Researcher: The target is the DUF2187 domain-containing protein from Ligilactobacillus apodemi.

Target sequence: MDKMEKRKVRRTEEKFEVSAEGKPYVKGTHVEFTYKRHKFTGIIEKQLRNSAIIVFDPEFADSYIALELKQRIVISYAKMKIIVA

Starting nanobody, numbered sequentially: QVQLVESGGGLVQAGDSLTLSCAASGRTDSIYNMGWFRQHPGKEREFVASIDWYNGRTYYADSVKGRFTISRDDVKNMVYLQMNSLKPEDTAVYYCAASNSGAPRPRESYVDYWGQGTQVTVSS

Predicted starting complex, target first:
């Protein structure tokens, strides 16, 4: 397996561009969001174009909603805010 | 817009039981949990108990486990705290609390609505 094949495989695995609105919400960013009219906080796990995959913070791990969603939720960037530590 | 009104506080003797009630009114459809905090003189409010509005799961501070029971009545929008085997250290102002936060045990800062409090005094 030469280096050219590995590079092609790696490049094809990155198939989307994060929108301008999404740029501040990089992986590891701490955010607050609302889901089903309830407030949560979590950490960005992966950026998508207009939304991100968020892992719920540990204080929500036993939450009914977090358990149903298996600790991960997709939220649009428009519906989240960065928490500054 | 949620209003919380507590009742049932008073003066009792150690070993007695007391039931607190909290009536919720207004737009309650966003509430994730309701519960009770208490404040000892000169101290910050501390968590006592909460009940998850989705499935009725209950949570308790270690200091009250086995003695206090939280329950709800969805039809009346009421939350109750049954306090058994009361001790002088349970003396405090008890506050009904409601939270839109999805945390099972909301931190004080995540509480969105507070009642005015009801005094519970346990004498020896």
């Amino acid at each position: 397996m030469d280096k050219m094949e590995k590079r092609k495989v790696r490049r094809t695995e990155e198939k989307f561009e994060v929108s301008a609105e999404g740029k501040p919400y990089v992986k590891g960013t701490h955010v607050e969001f609302t889901y089903k009219r309830h407030k949560f906080t979590g950490i960005i796990e992966k950026q998508l174009r207009n939304s991100a995959i968020i892992v719920f913070d540990p204080e929500f791990a036993d939450s009914y909603i977090a358990l149903e969603l298996k600790q991960r939720i997709v939220i649009s960037y428009a519906k989240m805010k960065i928490i500054v530590a | 817009q949620v209003q919380l009104v507590e009742s049932g506080g008073g003066l009792v003797q150690a070993g007695d039981s007391l039931t607190l009630s909290c009536a919720a009114s207004g737009r309650t459809d966003s509430i994730y949990n309701m519960g009770w905090f208490r404040q000892h003189p000169g101290k910050e409010r501390e968590f006592v108990a909460s009940i998850d509005w989705y499935n009725g799961r209950t949570y308790y501070a270690d200091s009250v486990k086995g003695r206090f029971t939280i329950s709800r009545d969805d039809v009346k929008n009421m939350v109750y705290l049954q306090m058994n085997s009361l001790k002088p250290e349970d003396t405090a102002v008890y506050y009904c609390a409601a939270s839109n936060s999805g945390a099972p045990r909301p931190r004080e800062s995540y509480v969105d609505y507070w009642g005015q409090g009801t005094q519970v005094t346990v004498s020896s």

Modeller: All structures here are computed, and every binding outcome is a prediction drawn from a modelled interface, not a measurement.

Researcher: What happens if the nanobody's Gly102, in CDR3, goes to Leu?

Modeller: Binding is predicted to be greatly impaired. The glycine's backbone hydrogen-bonds to the backbone of target Lys39, and also to target Ser63. With leucine, the nanobody cannot be placed reliably. Such a close backbone approach probably leaves little room for a side chain.

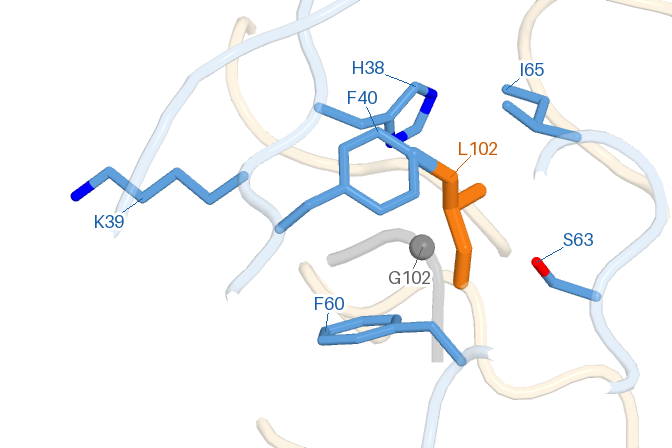
Gly102 to Leu near target Lys39 and Ser63, with the old side chain gray, the new one orange and target residues blue. Only one of the repeated predictions is pictured each time, with dashes for its possible hydrogen bonds; the text goes by what most predictions agree on, which may be fewer bonds.

Researcher: And Gly102 to Val with Tyr110 to Asn, both in CDR3?

Modeller: That is also predicted to impair binding severely, and the pose is uncertain. Branched valine may crowd the backbone pairing, while asparagine removes a ring that rested against target Glu59. Their effects cannot be separated.

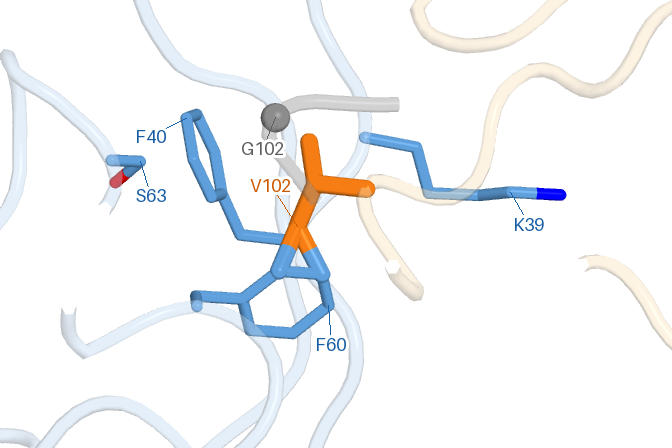
Gly102 to Val, with target Lys39, Phe40, Phe60 and Ser63.

Researcher: What about Asn100 to Tyr and Gly102 to Ser in that loop?

Modeller: Predicted binding falls sharply, with no dependable pose. Both original residues pair with the backbone of target Lys39, and the Asn100 backbone also bonds to target His38. Either edit could disturb that arrangement. The starting design remains the incumbent.

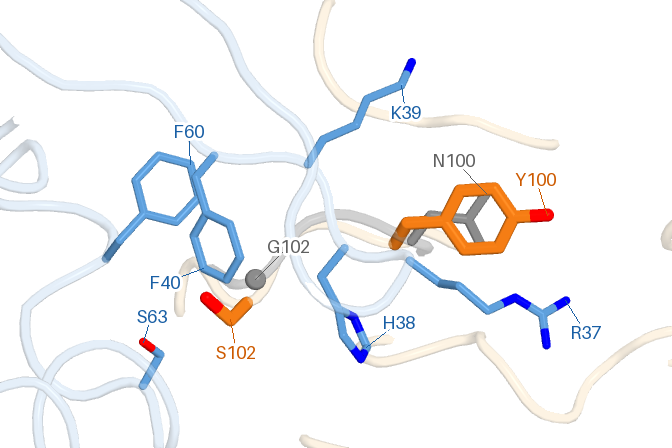
Gly102 to Ser and Asn100 to Tyr, near target His38, Lys39 and Ser63.

Researcher: How does Tyr54 to Lys fare in CDR2?

Modeller: Predicted binding is essentially unchanged, so the incumbent stays. Tyrosine hydrogen-bonds to target His38 and lies against His38, Tyr64 and Ile65, whereas lysine only grazes Tyr64. The nanobody's Tyr32 and Asp52 now reach Tyr64, which may compensate, although Tyr32 leaves Ile65 and Gly102 loses its bond to Ser63.

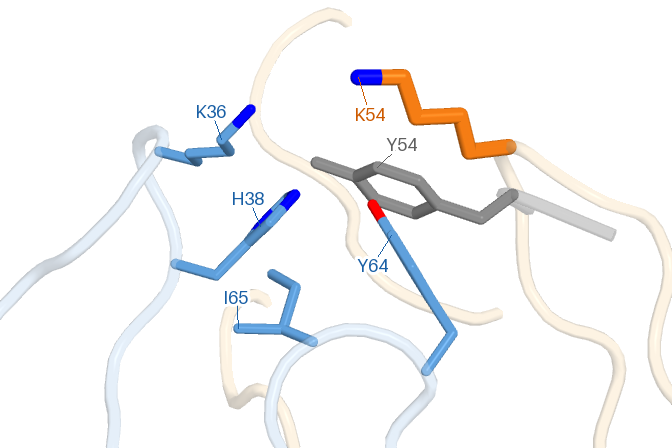
Tyr54 to Lys, beside target His38, Tyr64 and Ile65.

Researcher: What does Ala103 to Leu do in CDR3?

Modeller: It is predicted to improve binding and becomes the incumbent. Alanine touches target Phe60, while leucine spans Phe60 and Glu59, plausibly burying more nonpolar surface. The nanobody's Tyr32 and Ser101 gain hydrogen bonds to the target backbone at Ile65 and Lys39, respectively. The gain comes despite Tyr110 leaving Glu59 and Asp112 losing its salt bridge to Lys39.

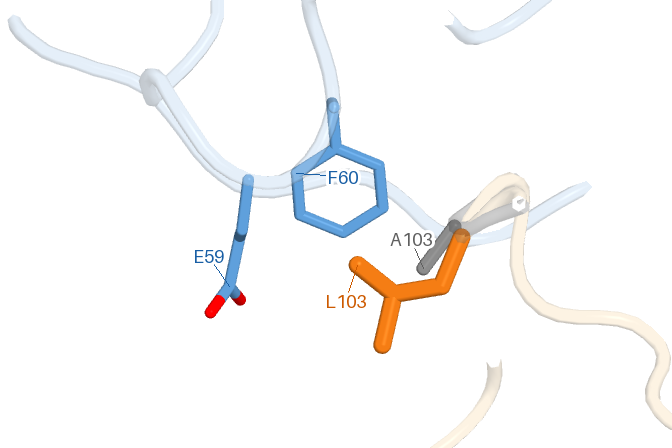
Ala103 to Leu, beside target Glu59 and Phe60.

Researcher: With Leu103 in place, what about Tyr54 to Glu and Ser101 to Gly?

Modeller: The pair is predicted to impair binding heavily, leaving no trustworthy pose. Glutamate replaces the ring lying on target His38, Tyr64 and Ile65 with a negative charge. Glycine removes the hydroxyl that bonded to the Lys39 backbone and may loosen CDR3. Either could be responsible.

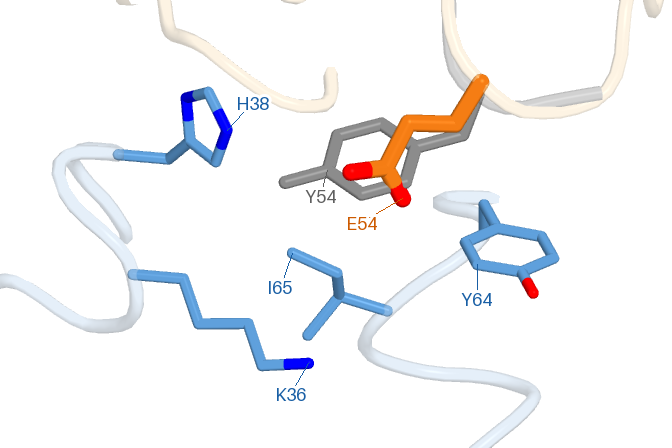
Tyr54 to Glu, laid onto the earlier design's pose, near target His38, Tyr64 and Ile65.

Researcher: And Tyr54 to Thr alone?

Modeller: A large loss of binding is predicted, again without a reliable placement. Short, branched threonine may be unable to reach across the target patch that tyrosine covers. Lysine's length might explain why it was tolerated, but it made little contact and was tried before Leu103, so that is tentative.

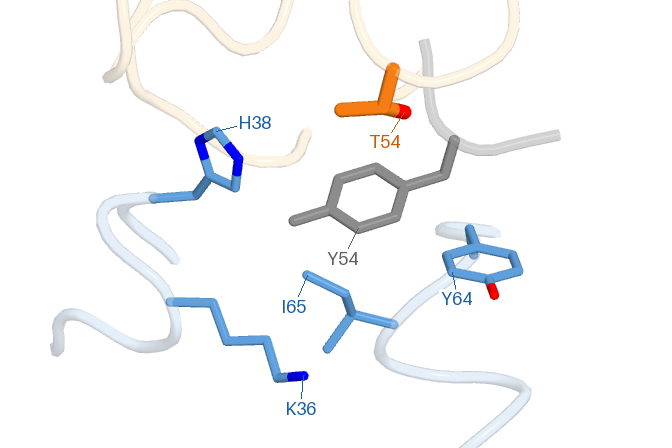
Tyr54 to Thr, near target Lys36, His38, Tyr64 and Ile65.

Researcher: How about Ser30 to Tyr in CDR1 with Ser101 to Trp in CDR3?

Modeller: Together they are predicted to improve binding greatly, making this the incumbent. Tryptophan trades serine's hydrogen bond for broad contact with target Glu32, Lys39, Phe40, Thr41 and Phe60. Its large ring suits aromatic neighbours and the carbon chain of a lysine. Tyr30 keeps the backbone bond to target His38 and leans on Arg37. The nanobody's Asn100 also gains contacts along Arg37 to Lys39, while its Tyr32 loses the bond to Ile65 and its Asn55 leaves Tyr64. Tryptophan looks the likelier driver, but neither edit is isolated.

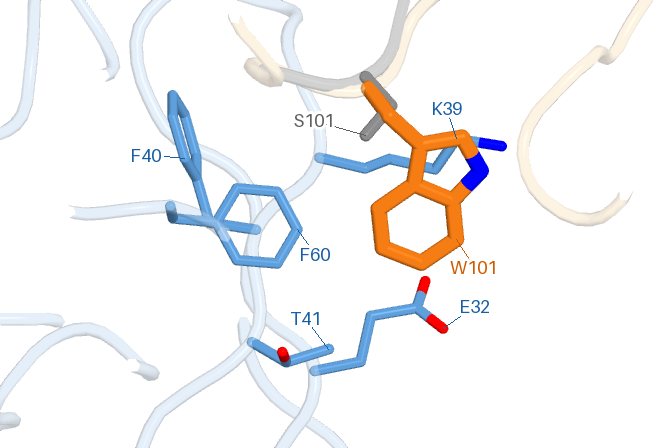
Ser101 to Trp, with target Glu32, Lys39, Phe40, Thr41 and Phe60.

Researcher: What comes of Tyr110 to His on that design?

Modeller: The prediction is for no real change, and the edit is not kept. In the incumbent, Tyr110 is back against target Glu59 and hydrogen-bonds to it. The smaller histidine hardly reaches Glu59, suggesting that this contact contributes little.

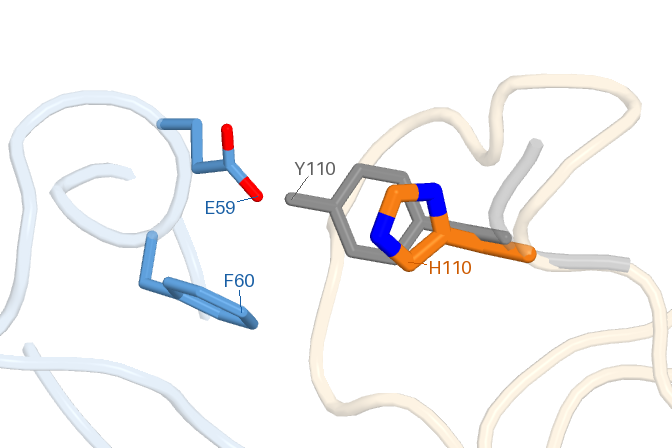
Tyr110 to His, near target Glu59 and Phe60.

Researcher: And Ile31 to Glu, in CDR1?

Modeller: This one is predicted to impair binding. Isoleucine only brushes target His38, while glutamate forms a salt bridge with target Arg37. However, the nanobody's Asp29 loses its own bridge to Arg37, and Tyr30 loses its backbone bond to His38. The new acid seems to replace an existing partner at a cost. Tyr54 reaching target Lys36, and the nanobody's Arg27 moving away from the like-charged Arg37, apparently do not make up for it.

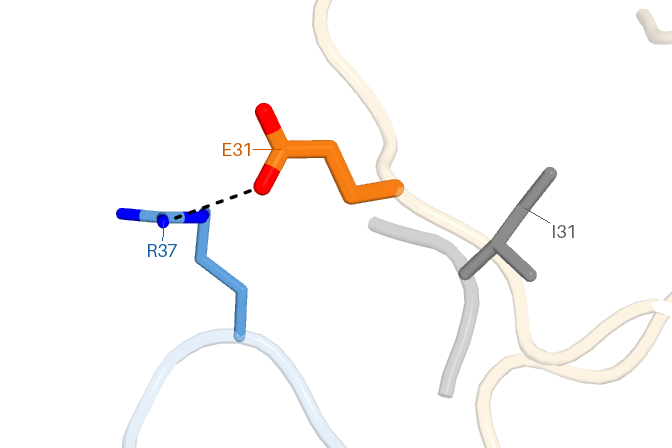
Ile31 to Glu, beside target Arg37.

Researcher: What about Tyr54 to Phe with Gly102 to Asp?

Modeller: Binding is predicted to suffer badly, and no pose is credible. Phenylalanine keeps the ring but lacks the hydroxyl for bonding to target His38. Aspartate adds bulk and charge where the loop meets the Lys39 backbone. Earlier results make position 102 the stronger suspect, though the edits are not separated.

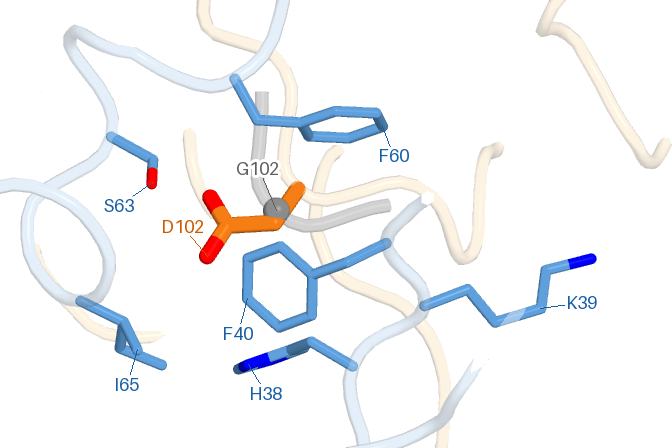
Gly102 to Asp, with target His38, Lys39, Phe60 and Ser63.

Researcher: How do Asn55 to Val in CDR2 and Pro104 to Arg in CDR3 fare?

Modeller: Predicted binding stays about level, so the incumbent stands. Valine settles against target Tyr64, which asparagine scarcely touched. Proline sat on target Asp62 and Ser63, whereas arginine contacts Asp62 and Tyr64 and bonds to the Asp62 backbone. The nanobody's Asp52 and Tyr54 gain hydrogen bonds to Tyr64 and Glu68, but its Tyr32 loses those to Ser63 and Tyr64. These changes may simply cancel.

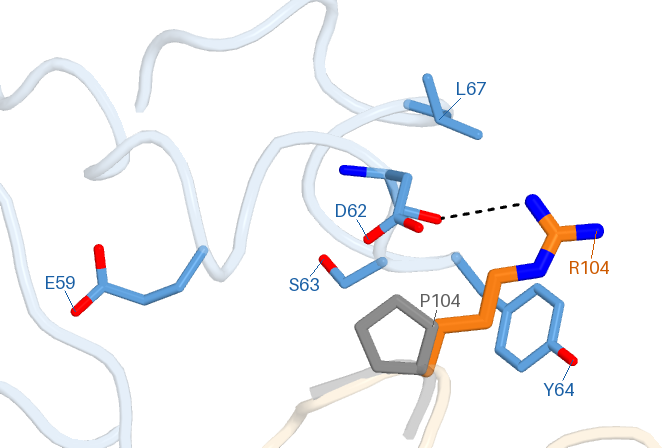
Pro104 to Arg, near target Asp62, Ser63 and Tyr64.

Researcher: What about Tyr30 to Val with Asn33 to Arg, both in CDR1?

Modeller: They are predicted to improve binding, and both enter the incumbent. Valine keeps the backbone bond to target His38 but gives up the ring's contact with Arg37. Position 33 has no persistent target contact before or after, and the nanobody's Tyr32 loses its interactions with Ser63, Tyr64 and Ile65. The contacts do not explain the gain, though they show that a ring at position 30 is dispensable here.

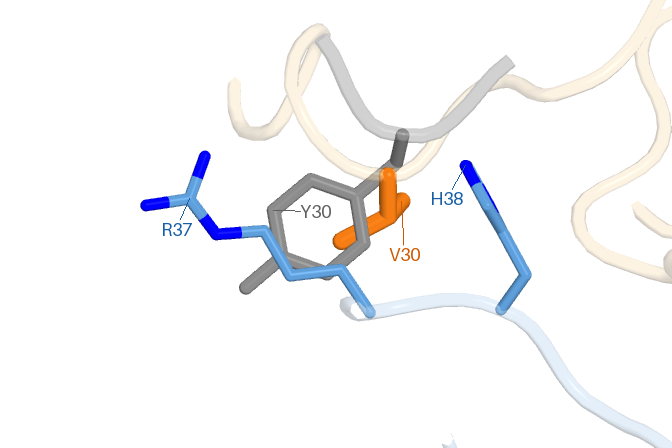
Tyr30 to Val, beside target Arg37 and His38.

Researcher: From there, what do Tyr32 to Phe and Pro104 to Ile do?

Modeller: They are predicted to impair binding substantially. Phenylalanine rests on target His38 just as tyrosine did, and isoleucine keeps contact with Asp62 but loses Ser63. That small change hardly explains so large a drop. Loop shape may matter, but arginine was tolerated at 104 alongside Val55, so proline is not clearly required.

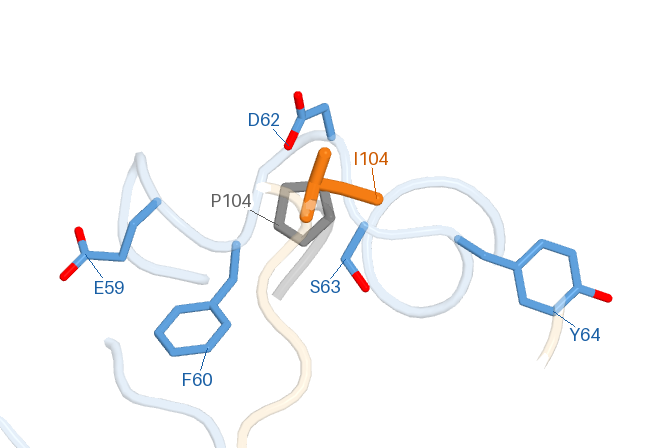
Pro104 to Ile, near target Asp62 and Ser63.

Researcher: And Asn100 to Gln with Trp101 to Leu?

Modeller: Predicted binding drops steeply, and the model finds no convincing pose. Leucine is hydrophobic but probably too small to cover tryptophan's patch around target Phe40 and Phe60. The longer glutamine could also unsettle the backbone pairing with Lys39, so the blame cannot be assigned.

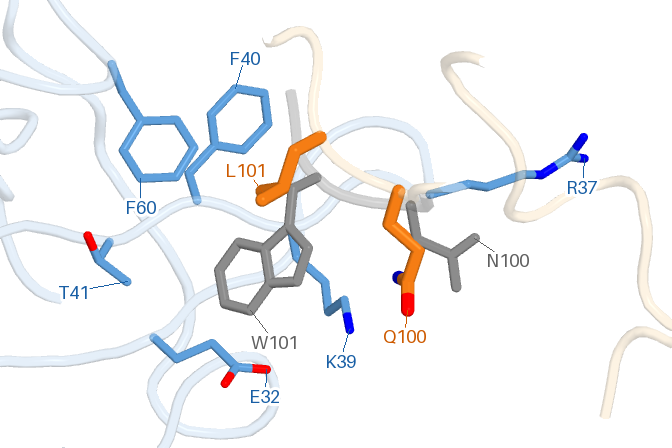
Trp101 to Leu and Asn100 to Gln, laid onto the earlier design's pose, near target Lys39, Phe40 and Phe60.

Researcher: What about Val30 to Ser and Trp101 to Ser?

Modeller: Restoring both starting residues is predicted to impair binding greatly. Ser30 preserves the backbone bond to target His38, but Ser101 only skims Lys39 and Phe60 and misses Glu32, Phe40 and Thr41. Gly102 regains its bond to target Ser63. The lost tryptophan surface is the likeliest cause, although both positions change.

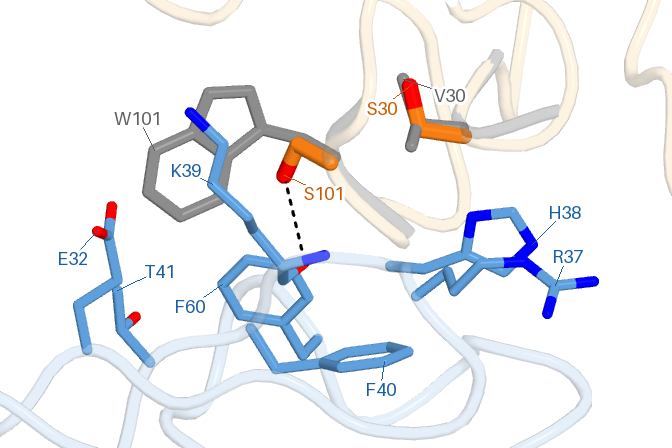
Trp101 to Ser and Val30 to Ser, with target His38, Lys39, Phe40 and Phe60.

Researcher: How about Val30 to Phe with Leu103 to Phe?

Modeller: Here the prediction is strongly impaired binding. Phe30 lies on target Arg37 but loses the backbone bond to His38. Phe103 leaves Glu59 and Phe60 for His38, Ser63, Tyr64 and Ile65. The nanobody's Pro104 moves from Asp62 and Ser63 to Phe60, and its Arg105 pairs with the Glu59 backbone. CDR3 appears to shift, perhaps because the ring does not fit leucine's site, though Phe30 may contribute.

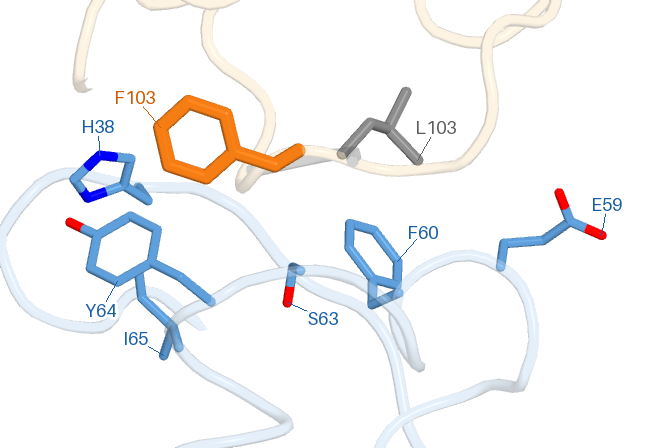
Leu103 to Phe, with target His38, Glu59, Phe60, Ser63, Tyr64 and Ile65.

Researcher: Which design is best overall?

Modeller: The one carrying Ser30 to Val, Asn33 to Arg, Ser101 to Trp and Ala103 to Leu. It is predicted to bind far better than the start, with a confidently modelled interface.

Its sequence: QVQLVESGGGLVQAGDSLTLSCAASGRTDVIYRMGWFRQHPGKEREFVASIDWYNGRTYYADSVKGRFTISRDDVKNMVYLQMNSLKPEDTAVYYCAASNWGLPRPRESYVDYWGQGTQVTVSS

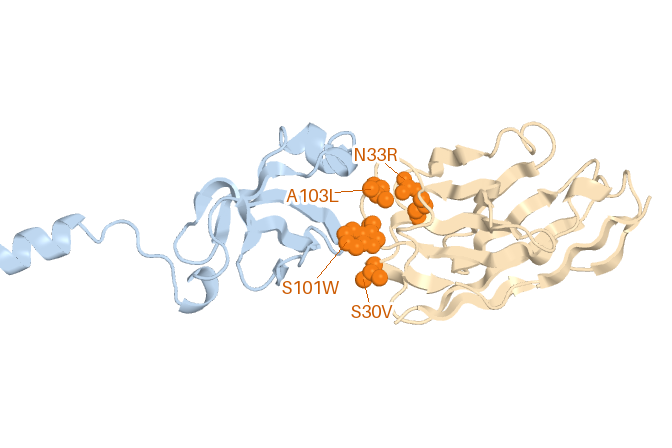
The whole final complex, with the target pale blue, the nanobody pale orange and side chains that differ from the start as orange spheres.

Researcher: What does this target want from a binder?

Modeller: The predictions favor a CDR3 that pairs with the backbone of target Lys39 through Asn100 and Gly102, and covers the surface around Phe40 and Phe60. That calls for a large aromatic at nanobody position 101, glycine at 102 and a medium aliphatic such as leucine at 103. Pro104 sits against target Asp62 and Ser63.

Around that core, the favored design pairs its Asp29 with target Arg37 and its Asp112 with target Lys39. It meets target His38 with the backbone of Val30 and the ring of Tyr32. Arg33 comes with the best design, but its role is unexplained.

The predictions argue against leucine at 102, threonine at 54 and a competing acid at 31. Paired edits also caution against other side chains at 102, shrinking 101, placing a ring at 103, and combining Phe32 with Ile104. An extra salt bridge or hydrogen bond is not enough for a predicted gain when it displaces contacts already there.